# Antibody Fv variants against molybdopterin synthase catalytic subunit

The target was the molybdopterin synthase catalytic subunit from Desulfovibrionaceae.

Target sequence: MDISKTIAELKTLPGFLEKVGMVLVHNGVARATSRKGAPVATLEVKVDQDMVEKFRQEGEAMPGMFRVLVEARAGTFAPGDDLLFIVAAGDIREHVLASLTHTLTRIKAEAITKTEIAP

Starting Fv, numbered sequentially along each chain: VH: EVQLVQSGAEVKKPGESLKISCKGSGYDFAKFFIGWVRQMPGKGLEWMGIILAENNIIRYSPSFQGQVTISADKSITTAYLQWSSLKASDTAMYYCARESKRSSFTLEYWGQGTLVTVSS VL: DIVMTQTPLSSPVTLGQPASISCRSSQSLLNLNGNNYLSWLQQRPGQPPRLLIYKASNRASGVPDRFSGSGAGTDFTLKISRVEAEDVGVYYCMQGGHDPLTFGGGTKVEIK

This is the structural model for those sequences.
């Protein structure tokens, strides 16, 4: 996903100027270390794309939301690679933060499985 | 197993209020959308709206916005469809349905239906 | 709103013969994730709807393999390879890719 292009495209949609006061972006990146500090050489990611779409739609249905866009990548990744993009556009900060939090939390908990591979 | 059990048939007069129920069991009730579908006599299916009980996300079809109220009570795993003032044109079969785990906005599990008759 | 158009409106079929039902959407149902969010429902006389096919071509649990779905984008087909007496009823397509959810008008399958 090209985030700058995606935001530019959102701004062209009917209703954006009237309805959107915040665009918030999550850009999940593969780390060279695990949560416990162990080195990671590669990351294998499985994604349930139907669950991702379900959670995108949940987030978009929340109060004040205009659009929620998600790209969750599956495959084999190296540290530094992008894994997950969420672009949440809505009317006010409180609503957009709540929507991004809901969407991100459910996707990571229920739609993504990661396997870290040591050097 | 996933089950949706709806309240019994109703016979009402125009202007009366009504609240019908859909009790879910066999799954984590709050984690899945429950949708309501109307079927007028001899007609097709019409989506009315959905609710996610976990954080009370409610979405109405534009045709039903302001016409009904959708709600849920997590503590008894029950969703509701409610009218403040029934019309004769509300005579229909009403179904609740739970979304699929595998396909958003796909209605996979269906209740048995609640027949609502509003007679003048 | 996405308009879902089903043809035919009625499909009288001889037992043991195939039946084919078409559904066309006014906009593509293809998601960016590669899935088509199109479902097929069966409603037998006096019964609630039952999910047959989801994501255009996947059979729901317990659905016999004589039912198959195909298509992508705007054009979808449900096929019954050999119609049985219990297949009598009304079949609906439903799209879940765009808000609001919309149904086709239904196709009545009956034995002639």
């Amino acid at each position: 996903m090209d985030i700058s292009k995606t935001i530019a495209e959102l701004k062209t949609l009917p209703g954006f100027l009237e309805k959107v006061g915040m665009v918030l972006v999550h850009n999940g990146v593969a780390r060279a270390t695990s949560r416990k500090g162990a080195p990671v050489a590669t990351l294998e990611v499985k994604v349930d794309q139907d669950m991702v779409e379900k959670f995108r739609q949940e987030g978009e249905a929340m109060p004040g939301m205009f659009r929620v866009l998600v790209e969750a990548r599956a495959g084999t990744f190296a540290p530094g690679d992008d894994l997950l993009f969420i672009v949440a556009a809505g009317d006010i900060r409180e609503h957009v933060l709540a929507s991004l939090t809901h969407t991100l939390t459910r996707i990571k908990a229920e739609a993504i499985t990661k396997t870290e591979i040591a050097p | 197993e996933v089950q949706l059990v709806q309240s019994g048939a109703e016979v009402k007069k125009p202007g009366e209020s009504l609240k019908i129920s859909c009790k879910g069991s066999g799954y984590d009730f709050a984690k899945f959308f429950i949708g309501w579908v109307r079927q007028m006599p001899g007609k097709g299916l019409e989506w009315m709206g959905i609710i996610l009980a976990e954080n009370n996300i409610i979405r109405y079809s534009p045709s039903f916005q302001g016409q009904v109220t959708i709600s849920a009570d997590k503590s008894i795993t029950t969703a509701y469809l409610q009218w403040s003032s029934l019309k004769a044109s509300d005579t229909a079969m009403y179904y609740c349905a739970r979304e699929s785990k595998r396909s958003s906005f796909t209605l996979e599990y269906w209740g048995q239906g609640t027949l609502v008759t509003v007679s003048s | 709103d996405i308009v879902m158009t089903q043809t035919p409106l009625s499909s009288p079929v001889t037992l043991g013969q195939p039946a084919s039902i078409s559904c066309r959407s006014s906009q593509s149902l293809l998601n960016l994730n590669g899935n088509n969010y199109l479902s097929w429902l069966q409603q037998r006389p006096g019964q609630p709807p039952r999910l047959l096919i989801y994501k255009a071509s996947n059979r729901a649990s317990g659905v016999p393999d004589r039912f198959s779905g195909s298509g992508a984008g705007t054009d979808f087909t449900l096929k019954i390879s050999r119609v049985e007496a219990e297949d009598v009823g009304v079949y609906y397509c439903m799209q879940g890719g765009h808000d609001p959810l919309t149904f086709g008008g239904g196709t009545k399958v009956e034995i002639k």

All structures were modeled, and every binding outcome is a prediction drawn from them rather than a measurement.

## 1. Heavy-chain Ser104Thr

Heavy-chain Ser104, in CDR-H3, rested against target Lys54. With threonine there, predicted affinity was essentially unchanged, and the starting Fv remained the working design. Threonine touched target Glu53 as well as Lys54, but its extra methyl group apparently added little.

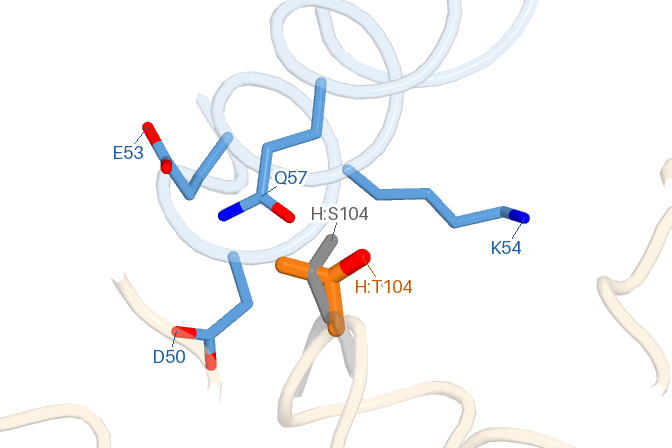
Heavy-chain Ser104Thr, with the old side chain gray, the new one orange, and target Asp50, Glu53, Lys54 and Gln57 blue. Dashes in these pictures mark polar contacts in a single prediction; a bond that most other predictions lack is treated as absent in the text.

## 2. Light-chain Lys55Thr

Light-chain Lys55, in CDR-L2, lay against target Asp50 and formed a salt bridge with it. Predicted affinity fell with threonine, so lysine stayed. The variant could not be placed reliably, but a short, neutral side chain presumably gave up the charge pairing.

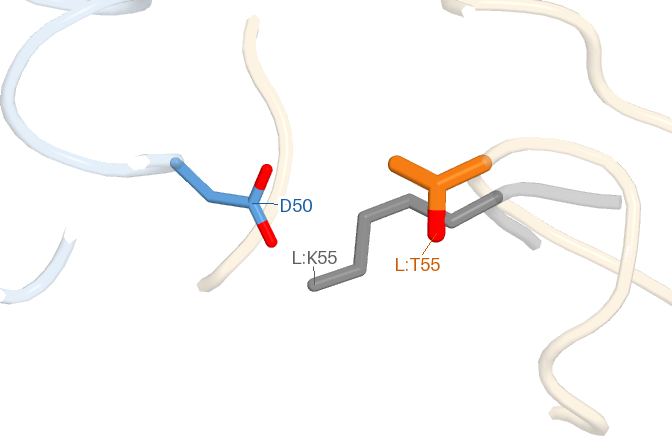
Light-chain Lys55Thr beside target Asp50.

## 3. Heavy-chain Ile57Glu

In CDR-H2, heavy-chain Ile57 contacted target Ala61, Met62 and His102. Glutamate brought a large predicted loss and was dropped. No dependable pose emerged; the likely cost was burying a charge against a mostly nonpolar patch.

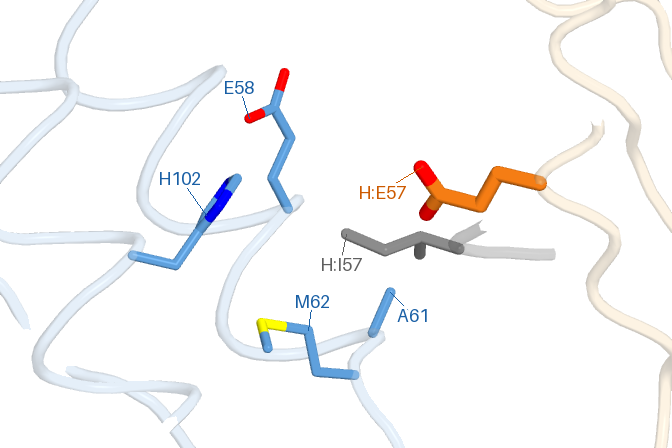
Heavy-chain Ile57Glu with target Glu58, Ala61, Met62 and His102.

## 4. Heavy-chain Ser104Trp

Tryptophan replaced heavy-chain Ser104, the small residue next to target Lys54. Predicted affinity decreased sharply, and serine was retained. The modeled arrangement was uncertain, though the broad, rigid indole may have been unable to fit beside the target helix.

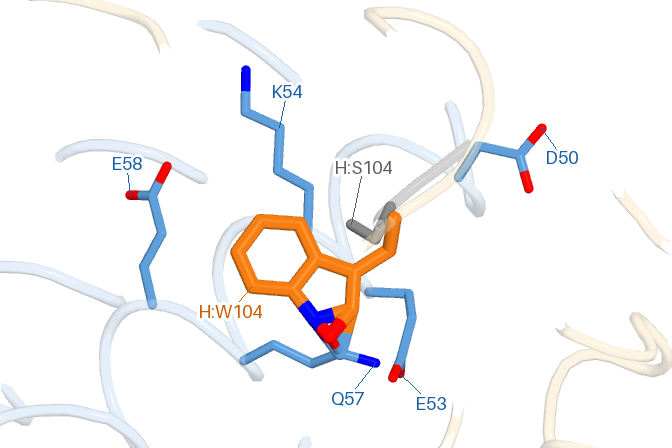
Heavy-chain Ser104Trp with target Asp50, Glu53, Lys54, Gln57 and Glu58.

## 5. Light-chain Asp99Phe

Light-chain Asp99, in CDR-L3, had no consistent contact with the target. Phenylalanine produced a large predicted gain, and this variant became the working design.

The new residue lay against target Glu60 and Ala61, with a backbone hydrogen bond to Glu60, and the Fv shifted. Heavy-chain Arg59 gained hydrogen bonds to the backbone of target Glu60 and Met65, and light-chain Gln27 bonded to target Arg67. Heavy-chain Lys31, Asn55 and Glu99 lost contacts with target Arg106, His102 and Lys54, respectively. Removing a negative charge near Glu60 may have allowed the new fit, so the ring itself need not have been responsible.

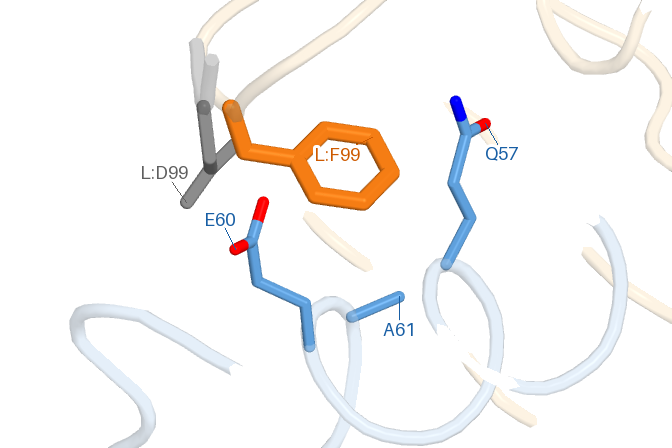
Light-chain Asp99Phe near target Gln57, Glu60 and Ala61, with the old binder laid onto the new pose.

## 6. Light-chain Tyr37Thr

Light-chain Tyr37, in CDR-L1, leaned on target Glu53. Predicted affinity fell steeply with threonine, and tyrosine was kept. There was no trustworthy pose to inspect, but threonine was probably too short to replace the ring's packing.

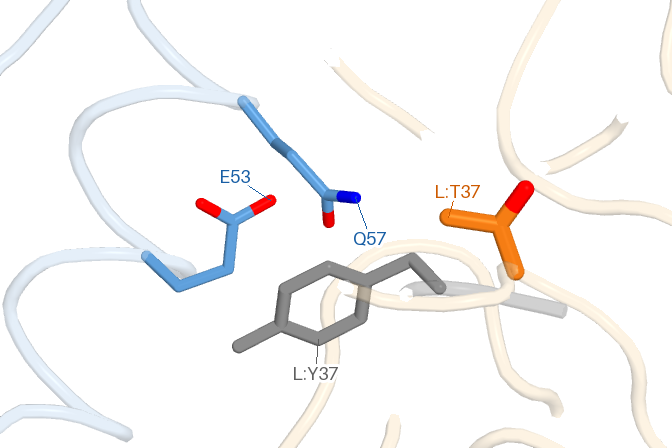
Light-chain Tyr37Thr with target Glu53 and Gln57.

## 7. Heavy-chain Ser104Arg with light-chain Gly97Ile and Phe99Ala

Heavy-chain Ser104 now touched target Glu53 and hydrogen-bonded to the backbone of Lys54. In CDR-L3, light-chain Gly97 made a backbone hydrogen bond to target Arg56, while light-chain Phe99 met target Glu60 and Ala61. Predicted affinity rose, and all three mutations entered the working design.

The arginine stretched along target Glu53, Lys54 and Gln57 despite the like charge of Lys54, perhaps flexing where tryptophan could not. The isoleucine preserved the backbone bond, and the alanine only grazed Glu60. Heavy-chain Glu54 gained a salt bridge with target Arg106, which also came near the positive heavy-chain Lys31, and heavy-chain Ile57 reached target Glu58. No single mutation could be credited.

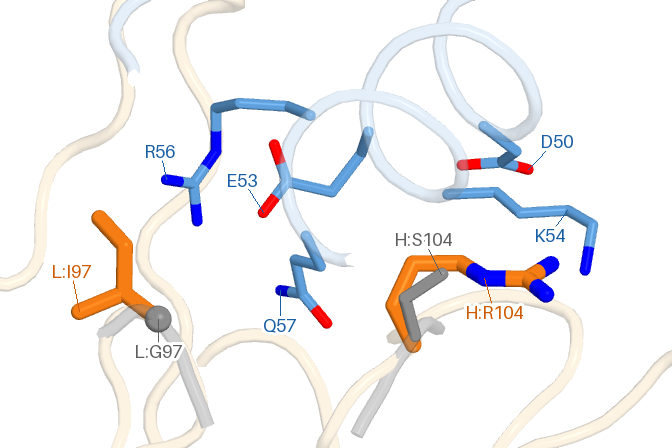
Heavy-chain Ser104Arg and light-chain Gly97Ile with target Asp50, Glu53, Lys54, Arg56 and Gln57.

## 8. Heavy-chain Phe105Tyr

Heavy-chain Phe105, in CDR-H3, pressed against target Gln57 and hydrogen-bonded to it through its own backbone. Tyrosine left predicted affinity about level and was not adopted. It added a hydrogen bond to the Gln57 backbone, and light-chain Asn33 met target Gln49. The new bond may only have repaid the cost of taking polar groups out of water.

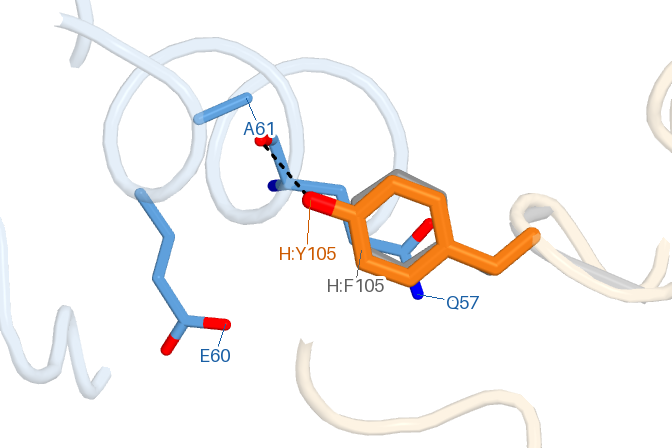
Heavy-chain Phe105Tyr with target Gln57, Glu60 and Ala61.

## 9. Heavy-chain Ile50Tyr and Phe105Tyr with light-chain Ile97Asp

Heavy-chain Ile50, in CDR-H2, brushed target Ala61, heavy-chain Phe105 held target Gln57, and the backbone of light-chain Ile97 bonded to target Arg56. The combination gave a predicted loss and was set aside.

Heavy-chain Tyr50 sat more fully on Ala61, and heavy-chain Tyr105 bonded to the Gln57 backbone but lost its own backbone bond. Heavy-chain Arg104 gained a bond to the backbone of target Asp50. The new aspartate formed a salt bridge with Arg56 but lay near target Glu53. That repulsion, or crowding by Tyr50, could have outweighed the added contacts.

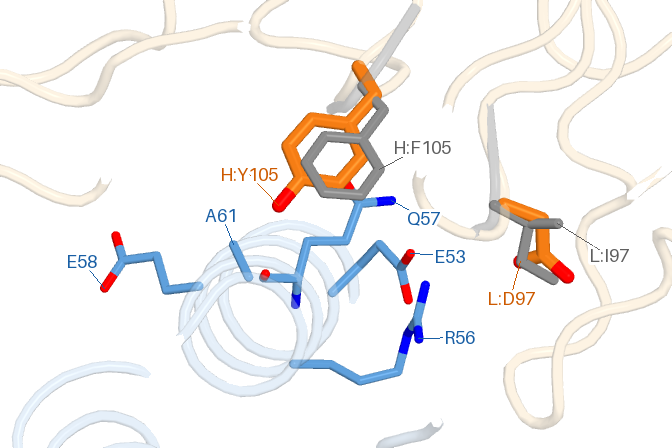
Light-chain Ile97Asp and heavy-chain Phe105Tyr with target Glu53, Arg56, Gln57, Glu58 and Ala61.

## 10. Heavy-chain Phe33Trp and Phe105Leu with light-chain Tyr37Lys

Heavy-chain Phe33, in CDR-H1, covered target Glu58 and Ala61, while heavy-chain Phe105 and light-chain Tyr37 contacted target Gln57 and Glu53, respectively. Predicted affinity decreased, leaving the working design as it was.

Tryptophan and leucine kept the same packing partners, although leucine lacked the backbone bond and heavy-chain Arg104 no longer rested on Gln57. Lysine formed a salt bridge with Glu53, but light-chain Asn31 lost its hydrogen bond there. The charge pair may have been a poor trade for the ring and that bond, though the mutations' effects could not be separated.

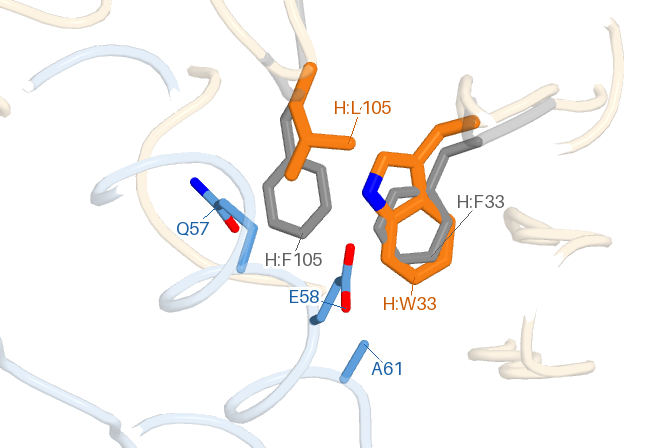
Heavy-chain Phe33Trp and Phe105Leu with target Gln57, Glu58 and Ala61.

## 11. Heavy-chain Phe33Pro

Proline replaced heavy-chain Phe33, whose ring lay over target Glu58 and Ala61. A large predicted loss followed, and phenylalanine stayed. Proline made no lasting target contact, and heavy-chain Phe105 lost its backbone bond to target Gln57. Missing packing and an altered backbone were both plausible causes.

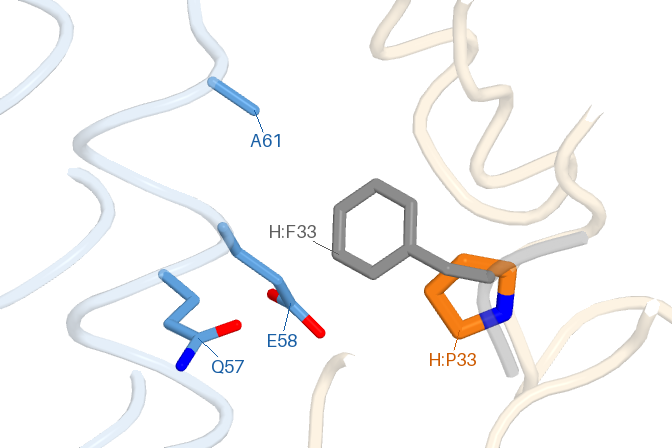
Heavy-chain Phe33Pro with target Gln57, Glu58 and Ala61.

## 12. Heavy-chain Phe105Gly

This mutation removed the ring that heavy-chain Phe105 laid against target Gln57. Predicted affinity increased, making this the working design. Glycine scarcely reached Gln57, but heavy-chain Arg104 exchanged its packing there for a backbone hydrogen bond, and light-chain Asn33 settled against target Gln49. Glycine may have let the loop relax, though the contacts alone did not explain the gain.

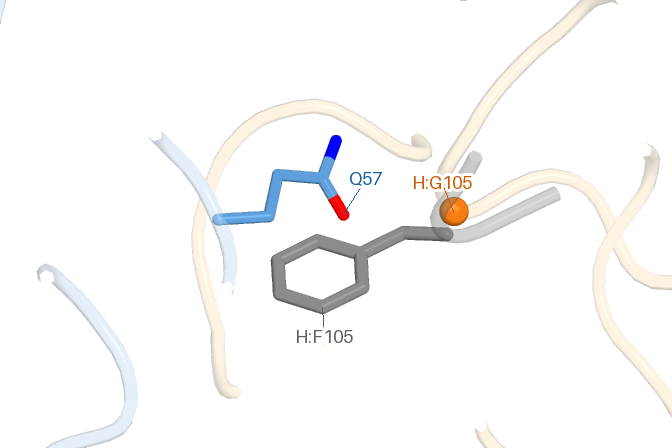
Heavy-chain Phe105Gly beside target Gln57.

## 13. Heavy-chain Ile57His and Gly105Gln with light-chain Leu32Tyr

Heavy-chain Ile57 spanned target Glu58, Ala61 and Met62, and heavy-chain Gly105 skimmed target Gln57. Light-chain Leu32, in CDR-L1, sat on target Val70 and Glu71. Predicted affinity fell far below that of the working design, and none of the mutations was kept.

Glutamine hydrogen-bonded to Gln57, and tyrosine added contacts with target Met1 and Thr6. Histidine, however, touched only Met62, and heavy-chain Arg59 also came away from Ala61. Poorer coverage of that nonpolar patch possibly dominated, although no mutation here was tested alone.

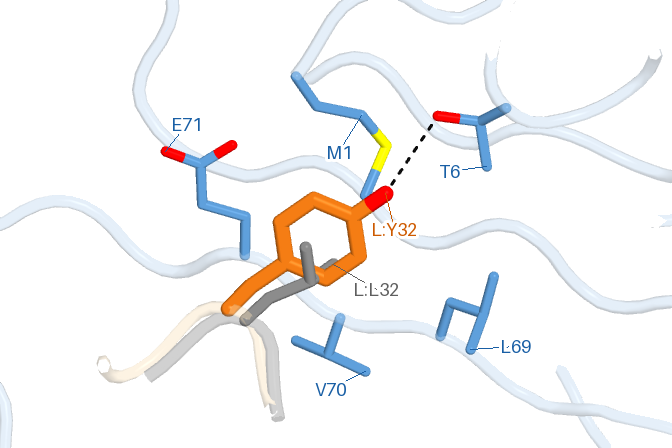
Light-chain Leu32Tyr with target Met1, Thr6, Leu69, Val70 and Glu71.

## 14. Heavy-chain Ile57Met and Arg102Ser with light-chain Lys55Ile

Heavy-chain Ile57 contacted target Glu58, Ala61 and Met62. Heavy-chain Arg102, in CDR-H3, lightly touched target Asp50, the salt-bridge partner of light-chain Lys55. The variant showed a large predicted loss and was discarded. Its pose was too uncertain to assign contacts. Removing positive charge around Asp50 was a plausible cause, consistent with variant 2, but methionine may also have contributed.

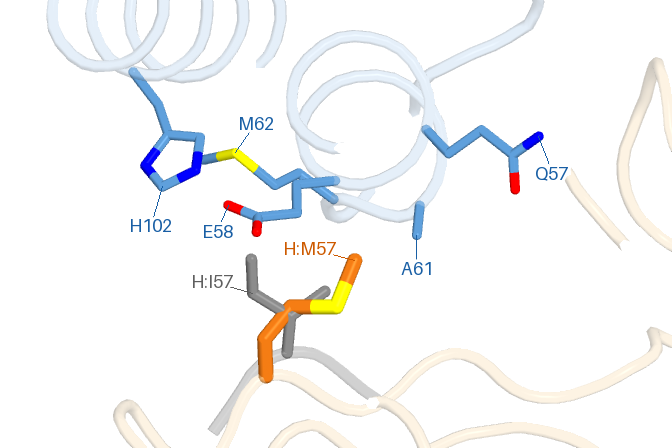
Heavy-chain Ile57Met with target Gln57, Glu58, Ala61, Met62 and His102, the variant laid onto the earlier design's pose.

## Final design

Variant 12 was the best overall, with a large predicted gain over the start. It carried heavy-chain Ser104Arg and Phe105Gly and light-chain Gly97Ile and Asp99Ala.

Final sequence: VH: EVQLVQSGAEVKKPGESLKISCKGSGYDFAKFFIGWVRQMPGKGLEWMGIILAENNIIRYSPSFQGQVTISADKSITTAYLQWSSLKASDTAMYYCARESKRSRGTLEYWGQGTLVTVSS VL: DIVMTQTPLSSPVTLGQPASISCRSSQSLLNLNGNNYLSWLQQRPGQPPRLLIYKASNRASGVPDRFSGSGAGTDFTLKISRVEAEDVGVYYCMQGIHAPLTFGGGTKVEIK

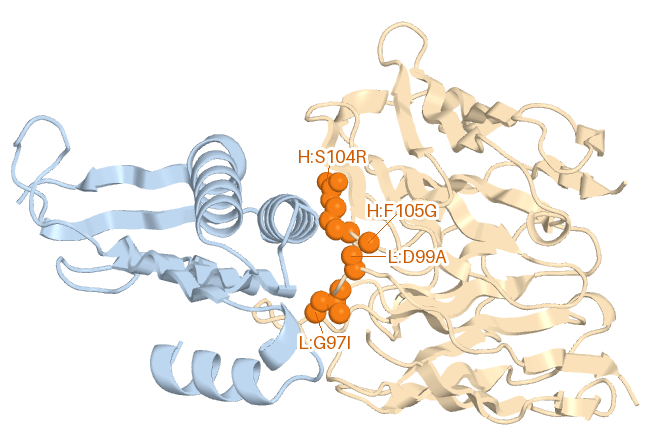
The final complex, with the target pale blue, the binder pale orange and side chains that differ from the start as orange spheres.

## What the target wants from a binder

The modeled interface centered on the target helix from Gln49 to Ala61. Predictions favored hydrophobic cover around target Ala61 and Met62, supplied by aromatic heavy-chain Phe33 and aliphatic heavy-chain Ile57. They also favored the ring of light-chain Tyr37 on target Glu53 and the positive charge of light-chain Lys55 at target Asp50. Heavy-chain Arg59 and Glu54 added polar contacts but were never varied.

Light-chain position 99 did best uncharged. Flexible arginine at heavy-chain 104 and isoleucine at light-chain 97 were supported only in combination, whereas glycine at heavy-chain 105 helped as a single mutation.

The predictions disfavored acidic residues at heavy-chain 57 and light-chain 99, proline at heavy-chain 33, tryptophan at heavy-chain 104, and threonine at light-chain 37 or 55. Extra hydrogen bonds or salt bridges did not reliably raise predicted affinity, particularly when existing packing was lost.